Researcher: An aromatic phenylalanine sits amid lysines and arginines at this site on an endonuclease from the Parcubacteria group. We start from a 93-residue minibinder.

Target: MDSIYLLISETGDKTYIGFTNDIRERIKKHKDQHVKSTKYFGKFRCFIIENIDNIREARIREKYWKSCVGRKKLKYLFNHGPIV

Starting binder: MKELIKRANNLDFDPFDKPEEDEEASDIQYDVLEAIQNGDAKGFEKAFKKYKKLAKKYKKSRKKISKEDKKAIKKNIKIFKSILKEMKKRESQ

The predicted pose of the binder on its target:
């Protein structure tokens, strides 16, 4: 099971999109401030964007969510949809 | 296969935080997982070559490299070598 996830700082001004096959271990690393990109986020919330069981599909979906179009969709979903 | 995936999970791509580096690191991560899943030692070796190139680009693009990043890159190379050796051994069986 591969997960594409979103981290949002408590203030909502910092976001990070990541991929992992072990979400619990990866979130622990973020919480321990061992991930350079999110080290200074402070408190944050984590949201699973997609769970994918096909590595080739996961690659395509991560690239989508990291793209300009995908980030706009995340912003819309965060403001108006199931991602809070 | 589970053992090799666990070793691959110890690979630390967090030093590669520039946008172009992150994209290349992500591609390598997917190449690694796919190669292990398929038992493809040649594909894995290709991913390792891509990683070594990425590490060289990282070093060229920065004036100062933290001790943490240096350790992570050295550890990654050891992990890649360990996985490749095992995959080649399994192909010969």
């Amino acid at each position: 099971m591969d997960s594409i996830y979103l981290l949002i700082s408590e203030t909502g001004d910092k976001t990070y999109i990541g991929f992992t096959n072990d979400i619990r271990e990866r979130i622990k690393k973020h919480k321990d401030q061992h991930v350079k990109s999110t080290k200074y986020f402070g408190k944050f919330r984590c949201f699973i964007i997609e769970n994918i069981d096909n590595i080739r599909e996961a690659r395509i979906r991560e690239k989508y969510w990291k793209s300009c179009v995908g980030r706009k969709k995340l912003k819309y979903l965060f403001n108006h949809g199931p991602i809070v | 296969m589970k053992e090799l995936i666990k070793r691959a999970n110890n690979l630390d791509f967090d030093p590669f935080d520039k946008p172009e580096e992150d994209e290349e690191a992500s591609d390598i991560q997917y190449d690694v997982l796919e190669a292990i899943q398929n038992g493809d030692a040649k594909g894995f070796e290709k991913a390792f070559k891509k990683y070594k190139k990425l590490a060289k680009k990282y070093k060229k693009s920065r004036k100062k490299i933290s001790k943490e990043d240096k350790k992570a890159i050295k550890k990654n190379i050891k992990i890649f070598k360990s996985i490749l050796k095992e995959m080649k051994k399994r192909e010969s069986q």

Modeller: That is the target's Phe19, on a strand, and the binder's second helix lies against it. All structures and effects here come from computation, not experiment. Each variant is compared with the template, the best design so far. Substitutions are always in the binder, and the contact partners I name belong to the target.

Researcher: What do Asp14 to Leu, Asp17 to Tyr and Glu34 to Ser do?

Modeller: In a loop, Asp14 forms salt bridges with Arg26 and Lys29, and Asp17 with Lys36. Glu34, in the second helix, pairs with Arg56. Predicted affinity decreases, and the variant has no reliable pose. Removing acids that face basic residues probably costs attraction.

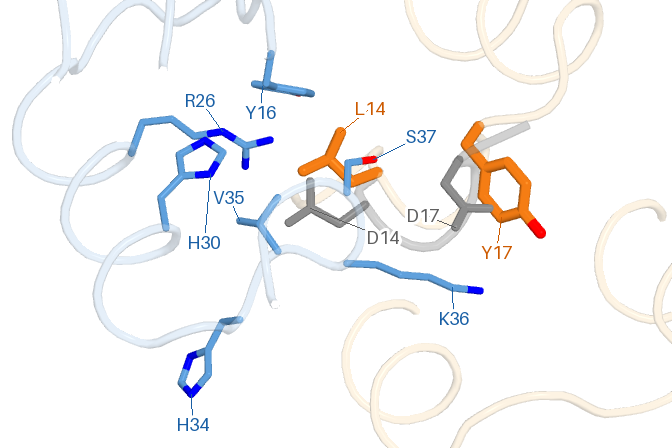
Asp14 to Leu and Asp17 to Tyr near Arg26 and Lys36, with old side chains gray, new ones orange and target residues blue. The close-ups each come from a single predicted structure, whose polar contacts are dashed; the text counts only contacts that most of the models share.

Researcher: And Asp22 to Ala, Asp27 to Glu and Asp69 to Asn?

Modeller: These aspartates pair with Lys66, Lys63 and Lys36, respectively. The modelled interaction gets weaker, with the binder's placement uncertain. Lost charge at 22 and 69 is a plausible cause.

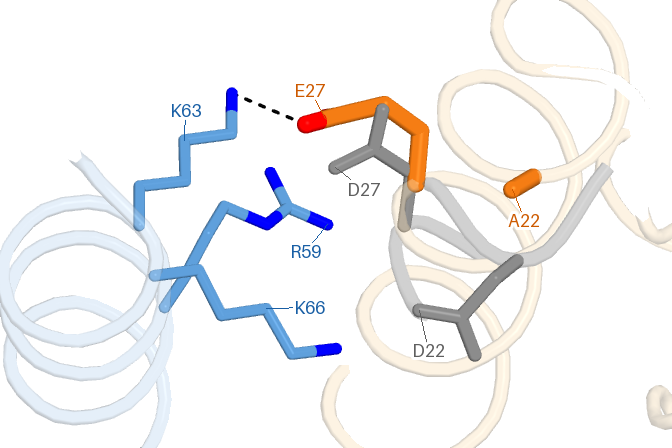
Asp27 to Glu and Asp22 to Ala, with the target's Arg59, Lys63 and Lys66.

Researcher: What about Asp14 to Gly with Leu33 to Met?

Modeller: Besides its salt bridges, Asp14 rests against Val35, while Leu33 packs against Phe19 and Ile55. Predicted affinity decreases, and no dependable pose emerges. Glycine removes the charge and may loosen the loop, though methionine could contribute.

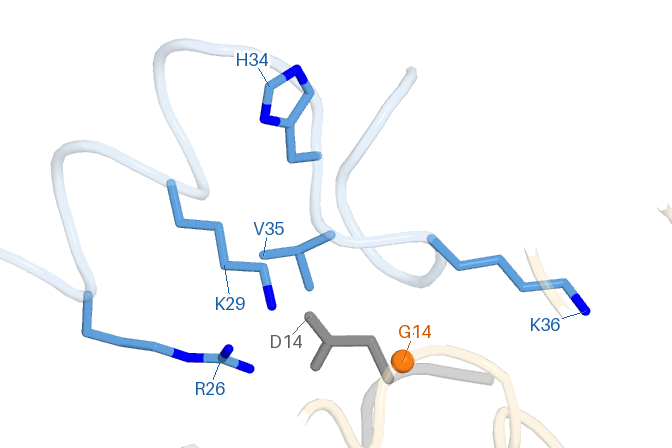
Asp14 to Gly, overlaid on the template's pose, near the target's Arg26, Lys29 and Val35.

Researcher: Suppose we combine Leu33 to Phe, Gln37 to Lys and Asp69 to Asn.

Modeller: Leu33 covers that hydrophobic patch, Gln37 grazes Ile55, and Asp69 pairs with Lys36. The modelled interaction gets weaker, leaving the docking in doubt. The ring may crowd the patch, or the more positive charge may suit this basic site poorly.

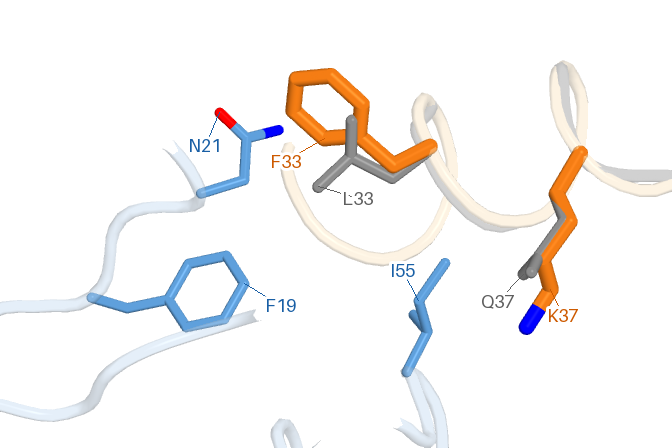
Leu33 to Phe and Gln37 to Lys, overlaid on the template's pose, by the target's Phe19 and Ile55.

Researcher: How do Ser26 to Lys and Asp27 to Tyr fare?

Modeller: In the second helix, Ser26 hydrogen-bonds to Glu62 and Asp27 pairs with Lys63. Predicted affinity decreases, without a trustworthy pose. Losing an acid and adding a base beside the target's lysines is probably unfavorable.

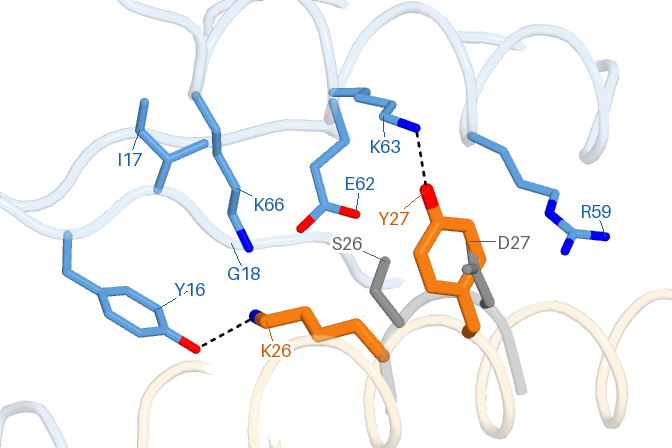
Ser26 to Lys and Asp27 to Tyr, with the target's Glu62, Lys63 and Lys66.

Researcher: What happens with Ile5 to Val and Asp22 to Glu?

Modeller: Ile5, in the first helix, brushes Asn21, and Asp22 pairs with Lys66. The modelled interaction gets stronger, and this becomes the template. Val5 still brushes Asn21, while Glu22 leaves Lys66 for a light touch on Ser37. Elsewhere, Asp14 loses Lys29, Ser26 its bond to Glu62, and Tyr30 its packing on Ile55. These contacts don't explain the gain.

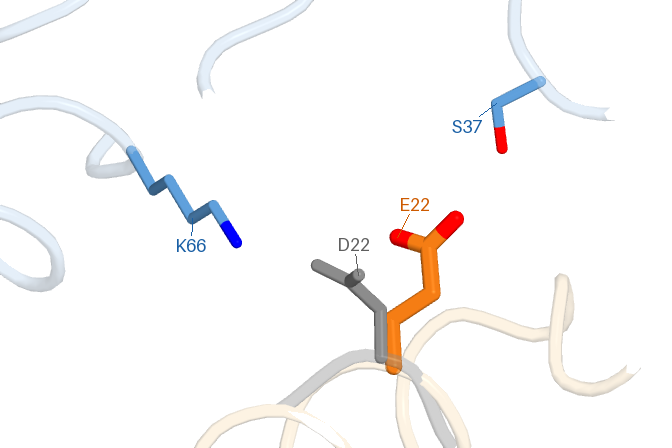
Asp22 to Glu, with the target's Ser37 and Lys66.

Researcher: How about Asp14 to Pro, Pro15 to Ser and Gln37 to Lys?

Modeller: Asp14 now pairs with Arg26 and lies against Val35 and Lys36. Pro15 only skims Lys36, as Gln37 does Ile55. Predicted affinity decreases sharply, and the pose is unreliable. Proline at 14 removes the acid and restricts the backbone, a likely cause, though not an isolated one.

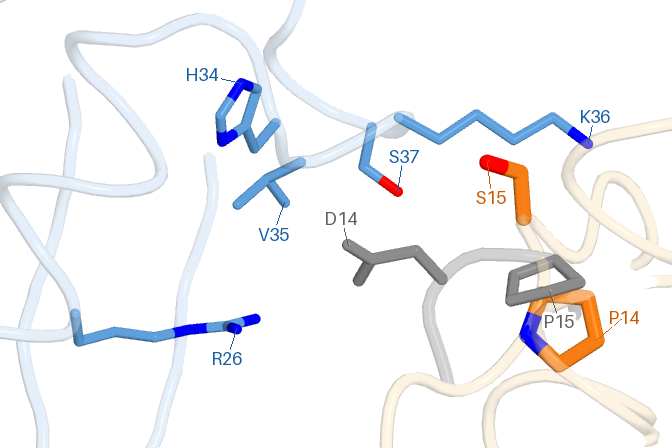
Asp14 to Pro and Pro15 to Ser, overlaid on the template's pose, near the target's Arg26, Val35 and Lys36.

Researcher: And Tyr30 to Leu alone?

Modeller: Tyr30, in the second helix, nestles among Phe19, Ala58, Arg59 and Glu62, hydrogen-bonding to Glu62 and the Ala58 backbone. The modelled interaction gets much weaker, with no convincing placement. Leucine probably cannot fill the space that the flat ring occupies.

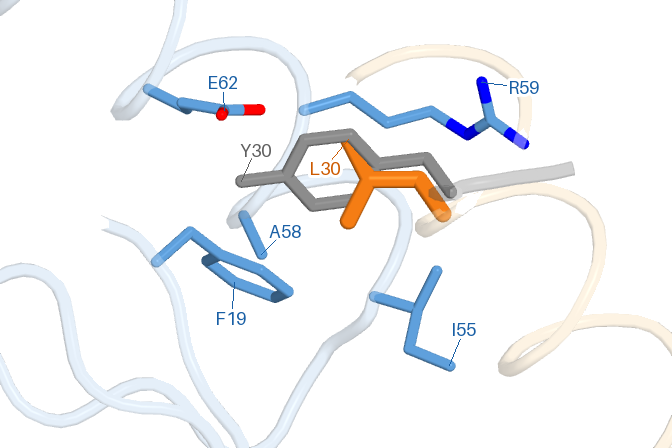
Tyr30 to Leu among the target's Phe19, Ala58, Arg59 and Glu62.

Researcher: What does Pro15 to Asn do?

Modeller: This loop proline makes only glancing contact with Lys36. Predicted affinity increases greatly, giving a new template. Asn15 packs against Lys36, Asp14 gains a backbone-to-backbone hydrogen bond with it, and the binder's Tyr58 bonds to it too. Removing proline probably lets the loop settle around that lysine. Serine here may have been masked by its accompanying substitutions.

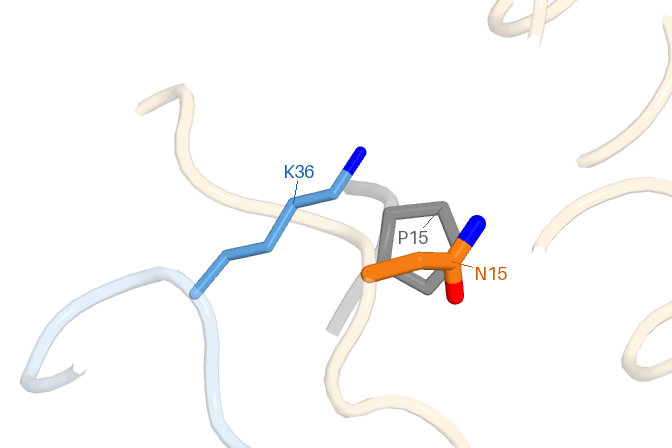
Pro15 to Asn beside the target's Lys36.

Researcher: What about Gln29 to Asn?

Modeller: Gln29, in the second helix, has no lasting target contact. Predicted affinity is essentially unchanged, so the template stays. Asn29 has none either, which probably explains it, although Ser26 regains its bond to Glu62.

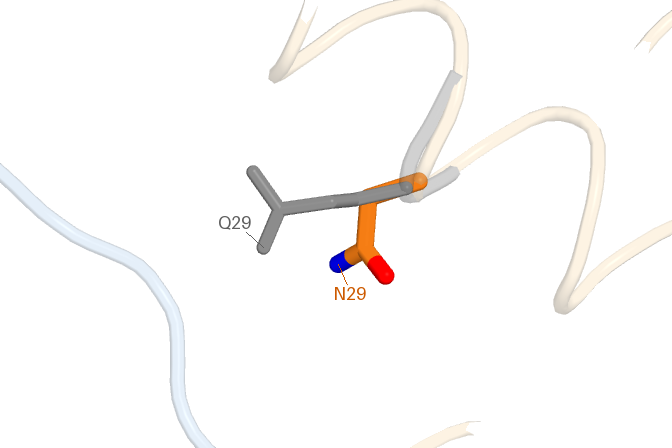
Gln29 to Asn, with no target residue close enough to draw.

Researcher: Now take Asp14 to Trp, Asp31 to Glu and Glu34 to Met.

Modeller: Asp14 holds Arg26, Val35 and the Lys36 backbone. Asp31 pairs with Arg59, and Glu34 with Arg56 and Arg59. The modelled interaction gets far weaker, and the pose is doubtful. Hydrophobic replacements at 14 and 34 presumably leave arginines short of partners.

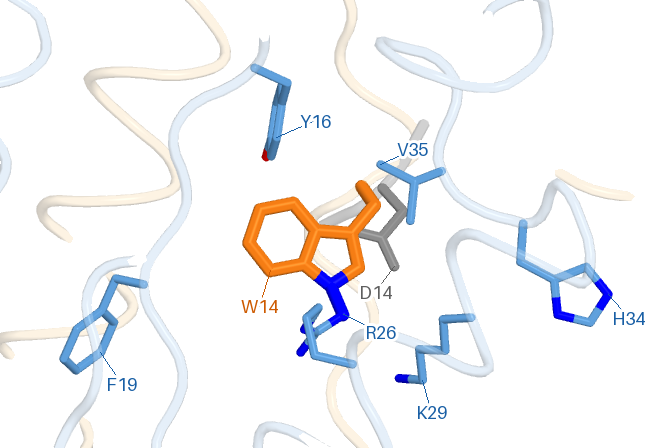
Asp14 to Trp near the target's Arg26, Lys29 and Val35.

Researcher: And Glu22 to Leu, Asp27 to Lys and Tyr58 to Phe?

Modeller: Glu22 now hydrogen-bonds to Ser37, Asp27 pairs with Arg59 and Lys63, and Tyr58, in the third helix, bonds to Lys36. There is a large decrease in predicted affinity, with no secure pose. Charge reversal at 27 probably brings repulsion, while the other substitutions remove hydrogen-bonding groups.

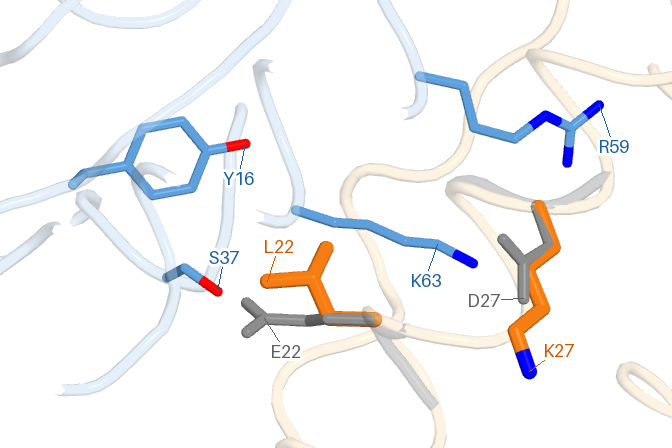
Glu22 to Leu and Asp27 to Lys, overlaid on the template's pose, by the target's Ser37, Arg59 and Lys63.

Researcher: How does Ser26 to Arg fare?

Modeller: The serine lightly touches Glu62 and Lys66. The modelled interaction gets weaker. The new arginine hydrogen-bonds to Tyr16 and makes packing and a salt bridge with Glu62, while the binder's Asp12 and Asp14 pick up Lys29. But it also approaches the target's Arg26 and Lys66. Repulsion probably outweighs the added contacts, consistent with the earlier lysine variant.

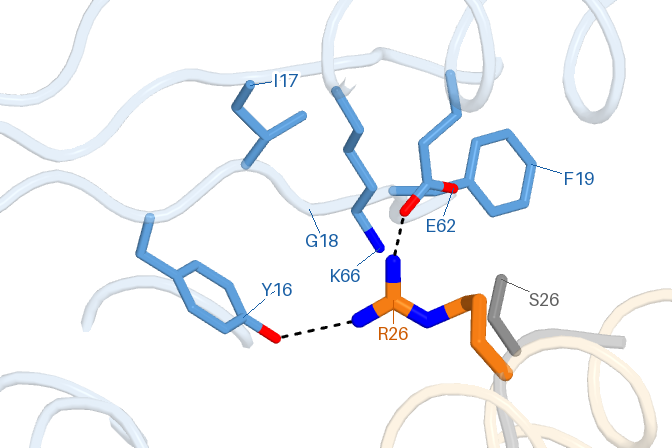
Ser26 to Arg, with the target's Tyr16, Glu62 and Lys66.

Researcher: What of Asn15 to Met, Lys18 to Arg and Gln29 to Asn?

Modeller: Asn15 lies against Lys36, and the other two have no persistent contact. Predicted affinity increases, and all three enter the template. Met15 also packs against Lys36, Arg18 stays clear of the target, and Asn29 grazes Phe19. Methionine may suit the lysine's hydrocarbon stem, but its share isn't isolated.

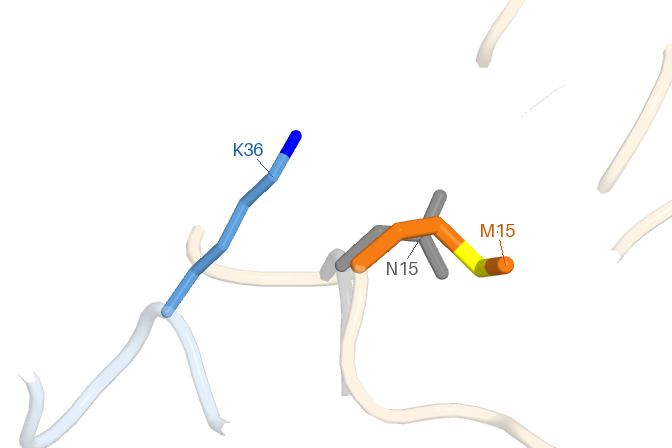
Asn15 to Met beside the target's Lys36.

Researcher: And Met15 to Phe?

Modeller: Met15 leans on Lys36. The modelled interaction holds about level, and methionine stays. Phe15 packs against the same lysine, suggesting that either side chain covers it adequately.

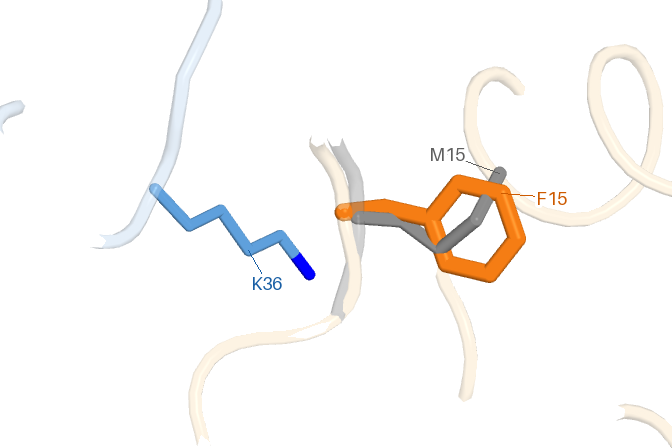
Met15 to Phe beside the target's Lys36.

Researcher: What about Met1 to Ser, Lys75 to Asn and Met87 to Leu?

Modeller: Met1 is at the chain's start and the others are in the fourth helix, none in steady contact with the target. Predicted affinity increases, so this becomes the template. The replacements also stay off the interface, so contacts offer no explanation.

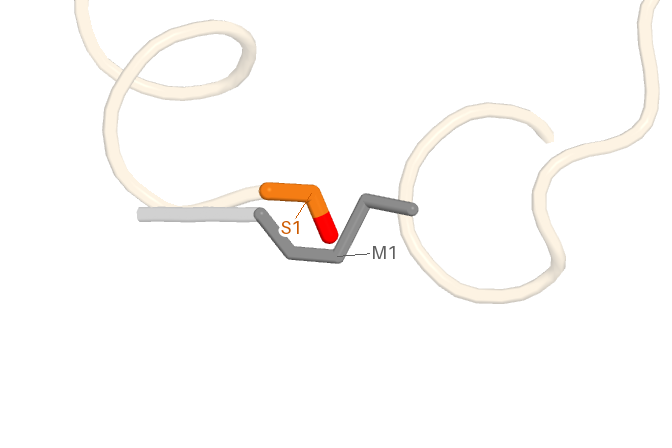
Met1 to Ser, with no target residue close enough to draw.

Researcher: What does Tyr30 to Phe do?

Modeller: Tyr30 still sits among Phe19, Ala58, Arg59 and Glu62, bonded to Ala58 and Glu62. Predicted affinity hardly changes, and tyrosine stays. Phe30 keeps the packing without the hydrogen bonds. Set beside the leucine result, this suggests that the ring matters more than the hydroxyl.

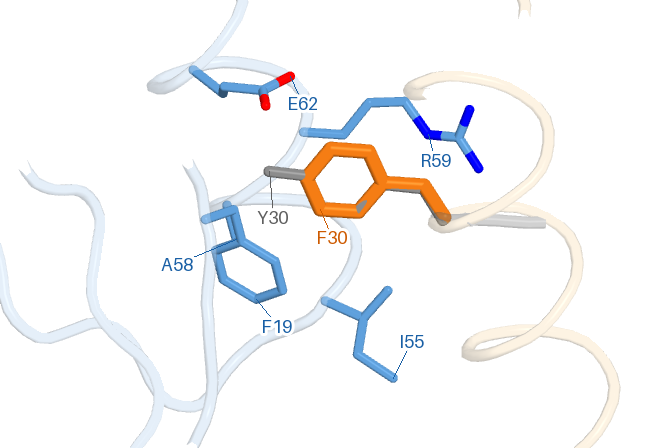
Tyr30 to Phe among the target's Phe19, Ala58, Arg59 and Glu62.

Researcher: Which design is best overall, and what does this target want?

Modeller: The best carries Met1 to Ser, Ile5 to Val, Pro15 to Met, Lys18 to Arg, Asp22 to Glu, Gln29 to Asn, Lys75 to Asn and Met87 to Leu. Its modelled interaction is far stronger than the starting binder's, with a confidently predicted interface.

Final binder: SKELVKRANNLDFDMFDRPEEEEEASDINYDVLEAIQNGDAKGFEKAFKKYKKLAKKYKKSRKKISKEDKKAIKNNIKIFKSILKELKKRESQ

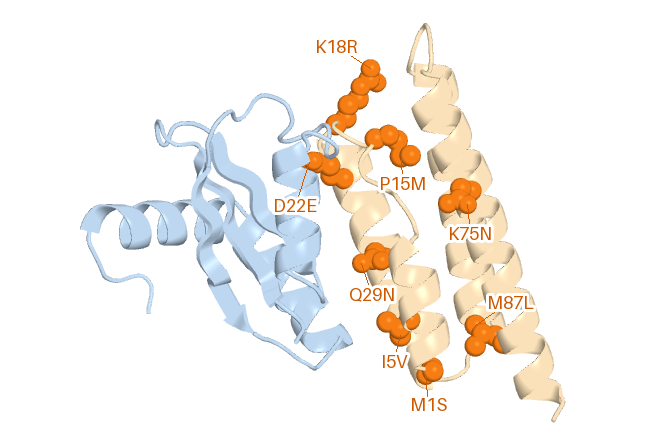
The whole final complex, with the target pale blue, the binder pale orange and side chains that differ from the start as orange spheres.

The predictions favor an aromatic ring at binder position 30, against the target's Phe19, with Leu33 nearby on Ile55. At 15, they favor a residue that packs against Lys36, such as Asn, Met or Phe, with the binder's Asp17, Tyr58 and Asp69 also engaging that lysine. They favor keeping acids opposite the target's bases: Asp14 at Arg26, and Asp27, Asp31 and Glu34 along Arg56, Arg59 and Lys63, though these only ever changed in combinations. They disfavor proline at 15, leucine at 30, stripping away those acids, and positive charge at 26 or 27, even where it offers a new salt bridge.